Picture a phenylalanine on a helix, a greasy ring only a turn away from a glutamate and an aspartate. It belongs to our target, ubiquitinyl hydrolase 1 from Protostomia, or possibly one domain of it.

Here is the target: MRPDGNCFFRAFTFAYLESLLTDKQEFKRFKEIASKTKDDLVALGFSQFTIEDFHDTFMDVLGKIEQGMAVEDLLSIFNDQGSSDYIVVYMRLITSGYLQKEEAFFSNFVEGGRTVKEFCHQEVEPMYKESDHIHVIALTLALGVGVRVQYMDRGEGGHVNNHDFPEDKTPRIHLLYRPGHYDILY

And here is our starting design, a minibinder of 66 residues: DDEIEELLLKILKALLKEFGEDNREEVFKEFAAAVDFFEHIFEDEEDEELMIAFLQRKAKRLKKRR

Predicted complex (target, then binder):
């Protein structure tokens, strides 16, 4: 399997959208949040001309979910590189936007003497940049969606280290992490 | 390369024609921002193809809605 720094964003988004196929109340909550993300990004200085196509494509997927799409159709979207890359770009933008909106909090976690904006520009927005805890925290807070990441430690003890993001929210989604790979746990 | 630059110029001309003279400066600004965005987001040659597809879709959508 080729290295792909998009793995968290792709796995998280597929798992979450899949869960919405059978949860109409959560779908309603999420649709409201998603519908506002474009305006939030424009307010931060992103060009509406540029980002609206990504936003509209994402909202089109939500429209199909609302109409009762099958999980096989959702999987087809995510197996198509162009379609899933379009979704990943937008998830990275949402993450970047939240980090910048909450700069006062996140500035304490940005390494190397960079501003939050510099970090977003260098490590969040570019495709294929690997995700770290800060990416996971920001996206989960931005969407109001809890995730449990189970880190496999291949050491002598065979321990699995669980981290919930955010810490105080019951995780909706369970992901298994290996270096470079996220798998969905059901 | 020269083919990509020619295609980008063709897309820009289509956008300028669609939005008219009163919006020329804004169209230049938005086009440049879109190109800068994709160059920022996609750092290798394979990802430039997605930028071209994006801009082509934008030009086609604008022509239809004229």
């Amino acid at each position: 399997m080729r290295p792909d720094g998009n793995c968290f964003f792709r796995a998280f988004t597929f798992a979450y959208l899949e869960s919405l196929l059978t949860d109409k109340q959560e779908f309603k909550r999420f649709k409201e949040i998603a519908s506002k993300t474009k305006d939030d990004l424009v307010a931060l200085g992103f060009s509406q001309f540029t980002i609206e196509d990504f936003h509209d494509t994402f909202m089109d997927v939500l429209g199909k979910i609302e109409q009762g799409m099958a999980v096989e159709d959702l999987l087809s979207i995510f197996n198509d590189q162009g379609s899933s890359d379009y979704i990943v770009v937008y998830m990275r933008l949402i993450t970047s936007g939240y980090l910048q909106k909450e700069e006062a909090f996140f500035s304490n976690f940005v390494e190397g003497g960079r501003t939050v904006k510099e970090f977003c520009h260098q490590e969040v927005e570019p495709m294929y940049k690997e995700s770290d805890h800060i990416h996971v925290i920001a996206l989960t807070l931005a969407l109001g969606v809890g995730v449990r990441v189970q880190y496999m430690d291949r050491g002598e003890g065979g321990h699995v280290n669980n981290h919930d993001f955010p810490e105080d929210k019951t995780p909706r989604i369970h992901l298994l992490y290996r270096p470079g790979h996220y798998d969905i746990l059901y | 390369d020269d083919e990509i630059e020619e295609l980008l110029l063709k897309i820009l001309k289509a956008l300028l024609k669609e939005f008219g003279e009163d919006n020329r400066e804004e169209v230049f600004k938005e086009f440049a921002a879109a190109v800068d965005f994709f160059e920022h987001i996609f750092e290798d040659e394979e990802d430039e193809e997605l930028m071209i597809a994006f801009l082509q879709r934008k030009a086609k959508r604008l022509k239809k809605r004229r």

All the structures and binding effects we discuss are computed, and none is measured. That phenylalanine is the target's Phe49, and the site runs from its helix across Tyr86 and Val89 to His121, Glu125 and the loop beyond. The starting design has no reliable placement on the target. A script picks the edits, all in the binder, and each trial builds on the best design so far and is judged against it.

We begin with I41F, which yields a binder predicted to be about equivalent to the start. With either isoleucine or the larger ring on the second helix, the pose is too uncertain to interpret. We keep isoleucine.

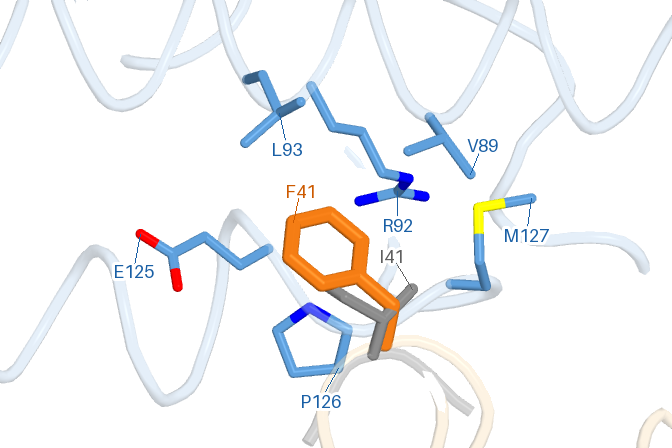
I41F near the target's Val89, Glu125 and Met127, with the old side chain gray, the new one orange and target residues blue. The close-ups each come from a single predicted structure, whose polar contacts are dashed; the description keeps to bonds found in a majority of the models.

For the K58V variant, predicted binding improves greatly, and this becomes the best design so far. A long, charged side chain on the third helix gives way to a short, greasy one, and we now have a pose to read. Yet valine only grazes the target's Phe49. Perhaps it lets its neighbors settle against the target, since its own contact hardly explains the gain.

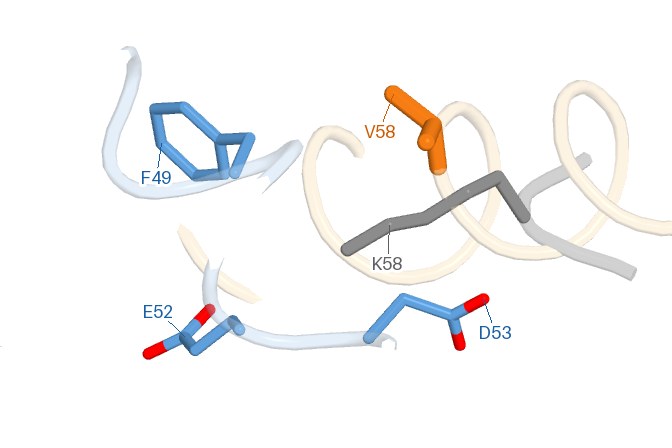
K58V beside the target's Phe49, Glu52 and Asp53.

Following E43D+F54I, the complex shows severely impaired binding in the model. The shorter Asp43 loses its touch on the target's Pro126. The binder's Phe54 lies across the target's Thr50, Asp53 and Phe54, whereas isoleucine keeps only the last of these and picks up Tyr86. A broad ring may cover this patch better, though we cannot separate the edits. Both are dropped.

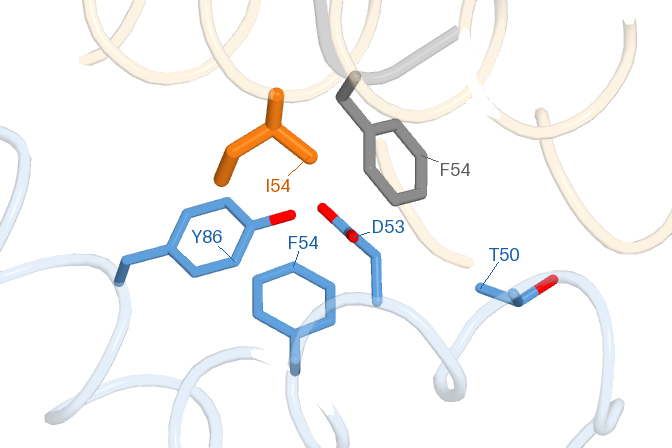
F54I among the target's Thr50, Asp53, Phe54 and Tyr86.

The next trial is E30K+F42L, and predicted engagement is sharply reduced. Lys30 still leans on the target's Phe49 but lacks the glutamate's hydrogen bond to Ser47. In the binder's loop, Phe42 rests against the target's Val89 and Met127, while the smaller leucine just brushes Met127. Either loss could matter, and we keep neither edit.

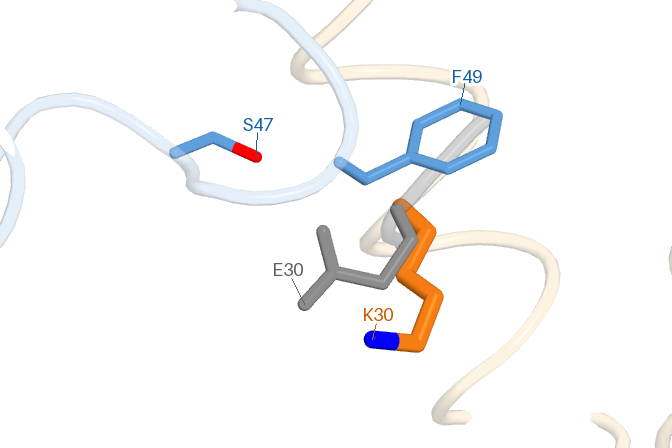
E30K next to the target's Ser47 and Phe49.

The computed effect of F54L+R57T+R65Y is a large reduction in binding, and the pose becomes unreliable again. Consider what these third-helix edits remove: the ring at 54, Arg57's salt bridge to the target's Asp53 and hydrogen bond to Tyr86, and Arg65's salt bridge to Glu52. Stripping positive charge from opposite an acidic helix is a plausible cause, but the blame is shared, and all three go.

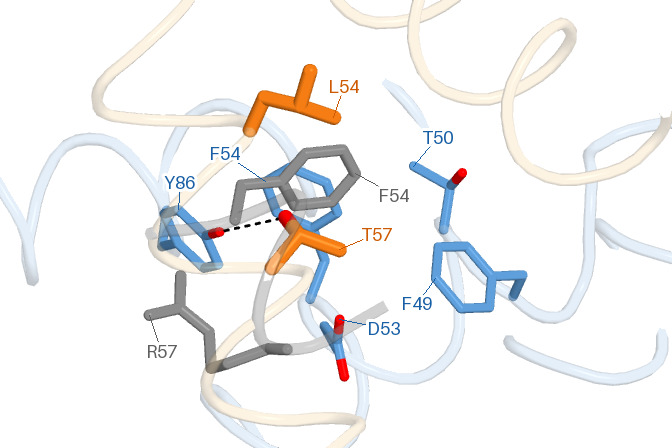
R57T and F54L with the target's Phe49, Thr50, Asp53, Phe54 and Tyr86.

The L8K+L50M variant outperforms the best design so far in predicted binding, and we carry both edits forward. Position 8, on the first helix, stays clear of the target either way. Position 50, on the third, sits against the target's Tyr86 before and after. Flexible methionine may fit that ring more comfortably, but the contacts do not tell us which edit helps.

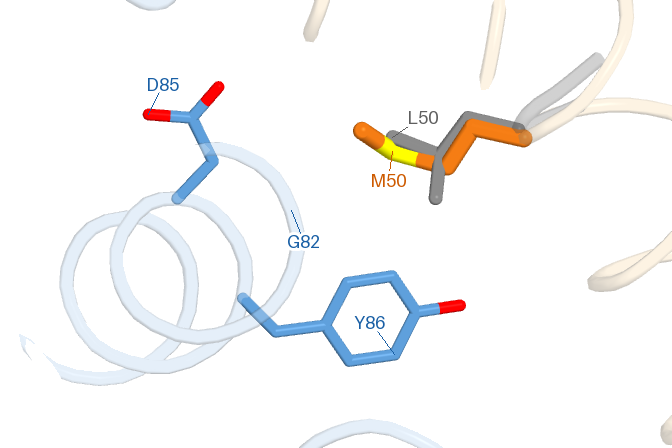
L50M near the target's Gly82, Asp85 and Tyr86.

D22E, applied to this design, yields an essentially equivalent binder in the prediction. The side chain, on the second helix, grows longer, keeps its charge and still has no lasting contact with the target. Aspartate stays.

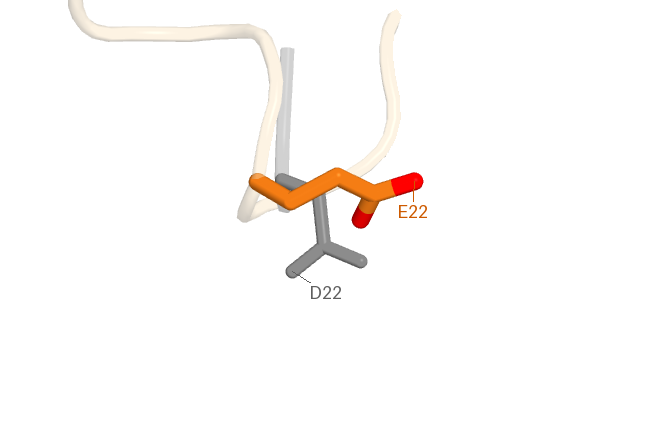
D22E, with no target residue close enough to draw.

For F37T+H40Q+R61H, binding probably deteriorates. The binder's Phe37 reaches into a largely hydrophobic patch formed by the target's Phe46, Thr50, Ile51, Phe54 and Leu93. Threonine retains Phe46 and Thr50 and adds a hydrogen bond to the Ser47 backbone. Gln40 hydrogen-bonds to the target's His121 and Glu125 but loses the histidine's packing. His61 turns to the target's Phe49, giving up arginine's salt bridges to Glu52, Asp53 and Asp56. The new bonds apparently do not repay the losses, and we discard the set.

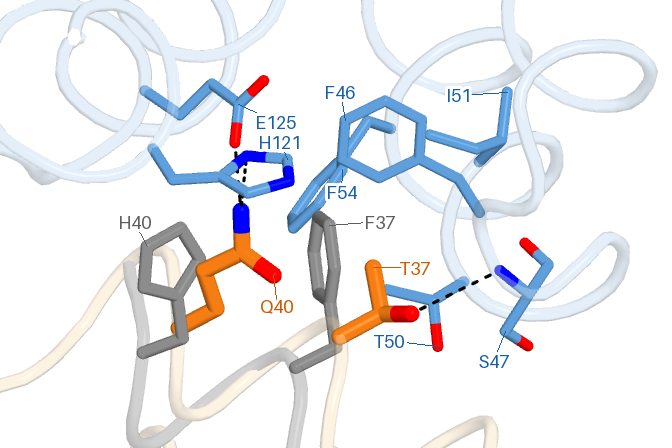
F37T and H40Q with the target's Phe46, Thr50, Phe54, His121 and Glu125.

Following M50L+L62F+R65E, modelled binding is badly impaired. Position 50 still meets the target's Tyr86, and 62 and 65 still meet Phe49, so the contacts offer little explanation. Glu65 may be repelled by the acidic helix, Phe62 may be too bulky, or the methionine may be missed. None of these edits survives.

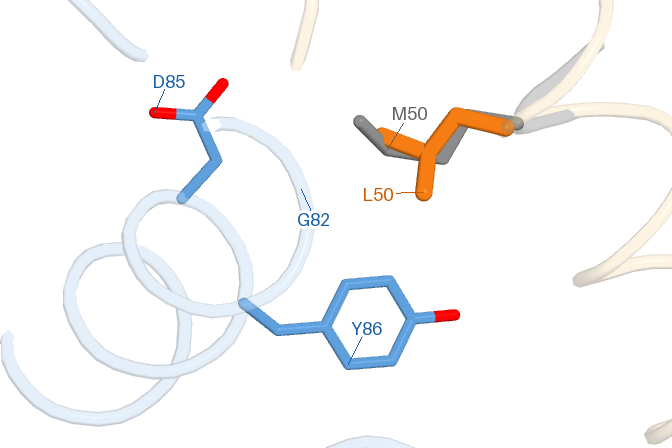
M50L by the target's Gly82, Asp85 and Tyr86.

With A33V+H40R+R65M, predicted engagement improves, giving us a new best design so far. His40 hydrogen-bonds to the target's Glu125; arginine makes that a salt bridge and also hydrogen-bonds to both the side chain and backbone of His121. Val33 lightly touches the target's Ser47 as well as Thr50, and Met65 offers Phe49 an uncharged, greasy partner. The binder's Phe37 loses Ile51, and its Glu43 loses Pro126. Arginine is the tempting explanation, but the credit belongs to the group.

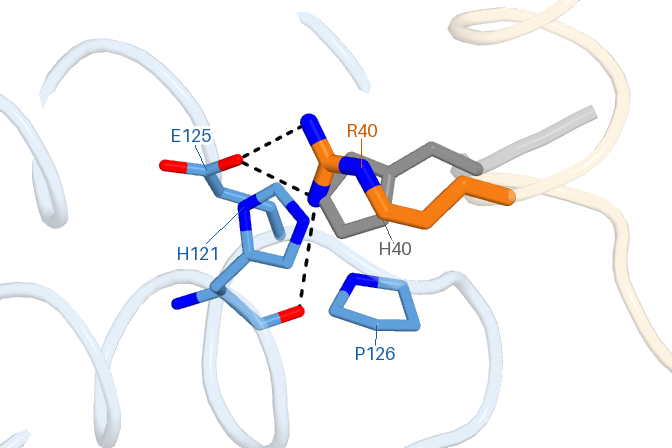
H40R beside the target's His121, Glu125 and Pro126.

The effect of L15Q+D47S+V58K on predicted binding is a steep reduction. Neither position 15, on the first helix, nor 47, in a loop, holds on to the target before or after. Lys58 looks attractive, with salt bridges to the target's Glu52 and Asp53 and a hydrogen bond to the Phe49 backbone. Meanwhile, though, the binder's Arg40 loses its bond to the His121 backbone, and its Phe54 parts from the target's Phe54. We set all three edits aside.

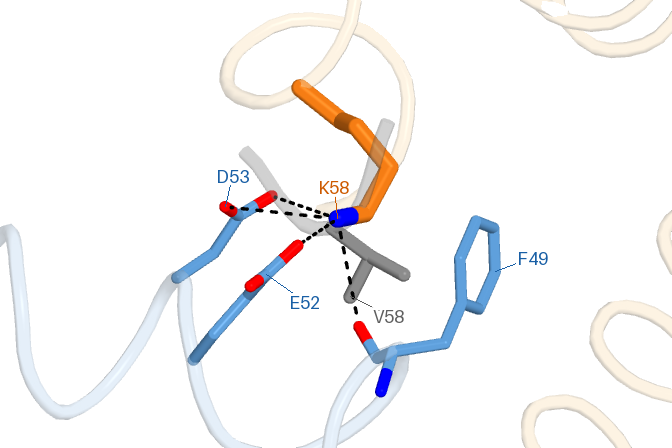
V58K near the target's Phe49, Glu52 and Asp53, with the old binder laid onto the new pose.

The L15Q+K64A variant falls far short of the best design so far in computed binding, and is dropped. Neither position engages the target, so the contacts are silent. One possibility is that Leu15 supports the binder's hydrophobic core, where polar glutamine would fit poorly.

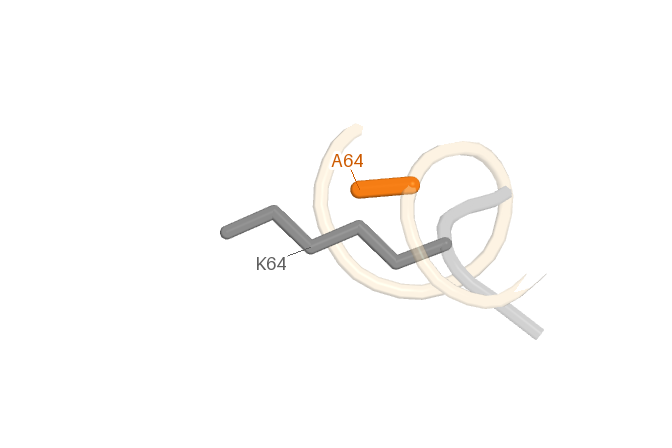
K64A, with no target residue within drawing range.

V58K, applied alone, yields a much looser predicted binder. Lysine again bonds to the target's Phe49 backbone, Glu52 and Asp53. But the binder's Arg57 loses its salt bridge to Asp53 and its hydrogen bond to Tyr86, and the binder's Phe54 slips off Asp53. We can infer that lysine competes with its neighbors and shifts the helix. A residue can gain contacts while the design as a whole suffers, so valine stays.

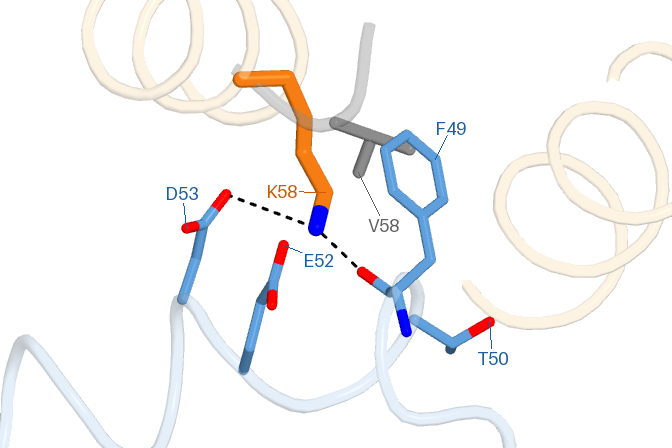
V58K against the target's Phe49, Thr50, Glu52 and Asp53.

For F37L, binding probably deteriorates a great deal. Phenylalanine reaches the target's Thr50, Phe54 and Leu93; leucine keeps Thr50 but trades the others for Phe46 and Ile51. The binder's Glu30 and Arg40 also lose their hydrogen bonds to Ser47 and the His121 backbone. Like threonine earlier, leucine misses Phe54 and Leu93, suggesting that the ring's reach seats the second helix. We keep the ring.

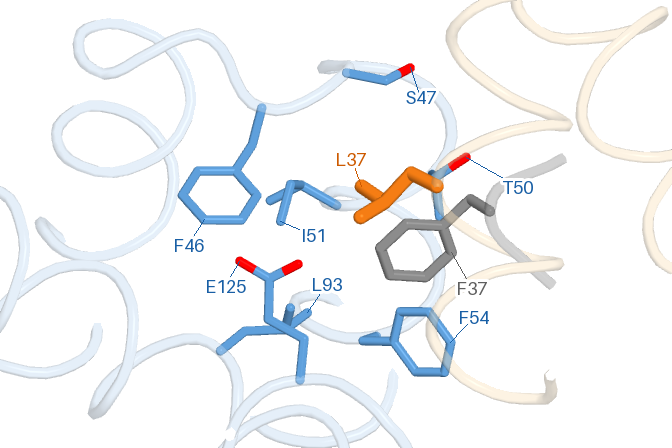
F37L among the target's Phe46, Thr50, Ile51, Phe54 and Leu93.

Following D47S, the complex shows practically unchanged binding in the model. Neither side chain in this loop has a persistent partner on the target, so this edit probably contributed little to the earlier combined loss. We retain aspartate.

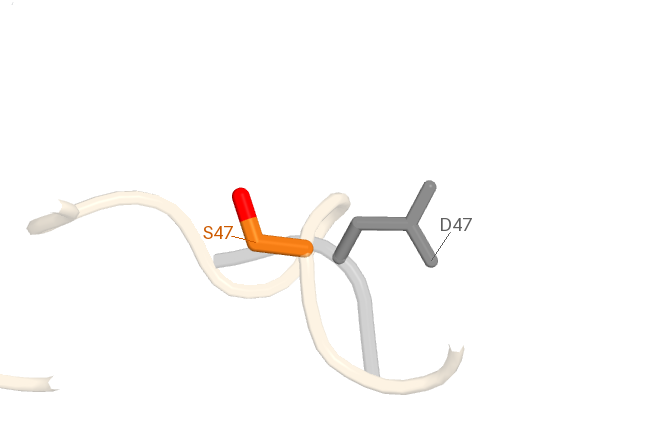
D47S, with no target residue near enough to show.

With K17E, predicted engagement is comparable to the best design so far. Position 17 is on the first helix, out of contact with the target, and seems to tolerate even a charge reversal. Lysine remains.

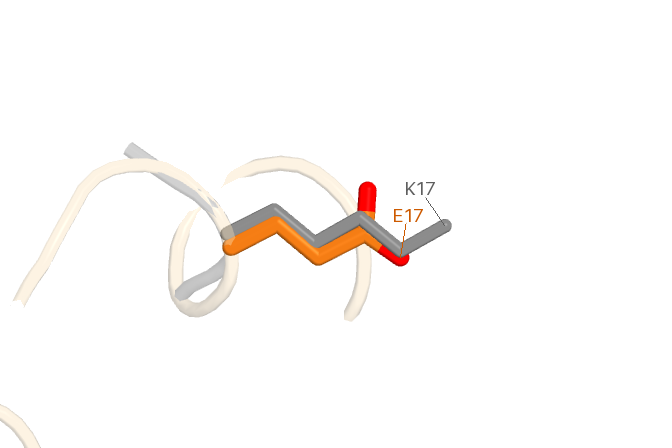
K17E, with no target residue in range.

The computed effect of F19N+V58K+K60R is a heavy loss of binding. Positions 19, in a loop, and 60, on the third helix, stay off the target. Lys58 pairs with the target's Asp53, while the binder's Arg57 again loses Tyr86 and its Leu62 leaves Phe49. V58K alone is enough for such a drop, so we learn little about its companions. All are discarded.

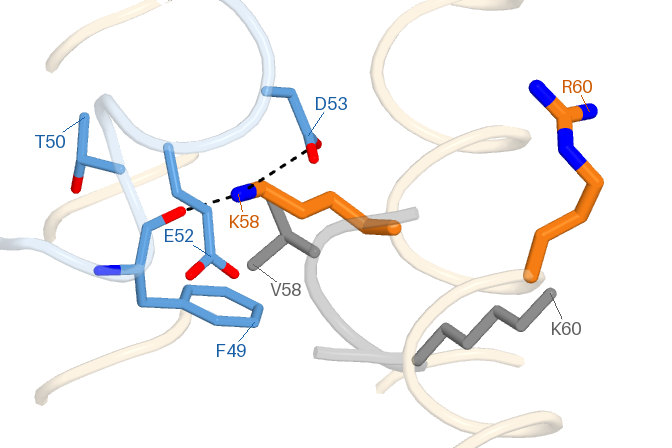
V58K and K60R with the target's Phe49, Thr50, Glu52 and Asp53.

The L15Q+F19N+D44S variant greatly underperforms the best design so far in predicted binding, and is not kept. In the binder's loop, Ser44 gives up only a faint touch on the target's Tyr128. Positions 15 and 19 make no contact, yet the binder's Phe54 loses Asp53 and its Arg57 loses Tyr86. Making two hydrophobic residues polar may disturb the fold. L15Q accompanies a large loss whenever it appears, though it is never tried alone.

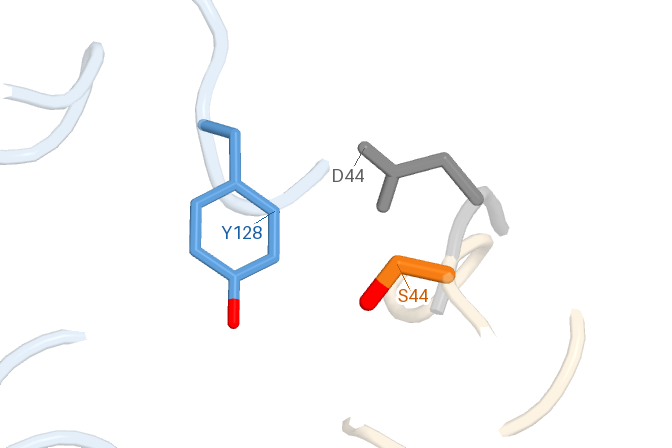
D44S next to the target's Tyr128.

Our overall best, then, carries L8K+A33V+H40R+L50M+K58V+R65M. It has a confidently modelled interface and is predicted to bind far better than the start.

Here is its sequence: DDEIEELKLKILKALLKEFGEDNREEVFKEFAVAVDFFERIFEDEEDEEMMIAFLQRVAKRLKKMR

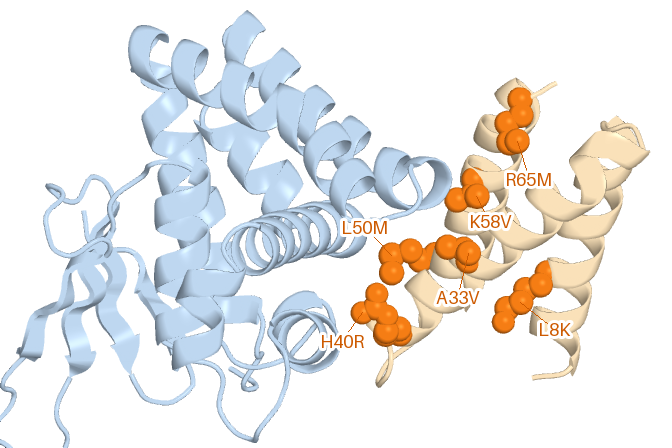
The final complex, with the target pale blue, the binder pale orange and side chains that differ from the start as orange spheres.

So what does this target want? The predictions favor an aromatic ring at binder position 37, reaching the target's Phe54 and Leu93, and a small, nonpolar valine at 58. Single edits support those two choices, while the rest comes from grouped edits and modelled contacts. The binder's Phe54 covers the target's Thr50, Asp53 and Phe54, its Ile41 and Phe42 meet Val89 and Met127, its Met50 meets Tyr86, and its Leu62 and Met65 meet Phe49. Around this greasy center, the models favor arginines at 57 and 61 facing the acidic Glu52, Asp53 and Asp56, an arginine at 40 for His121 and Glu125, and a glutamate at 30 for Ser47.

The predictions argue against shrinking the interface rings, against lysine at 58 however appealing its salt bridges, and, less firmly, against an acid at 65 or polar replacements for the binder's Leu15 and Phe19.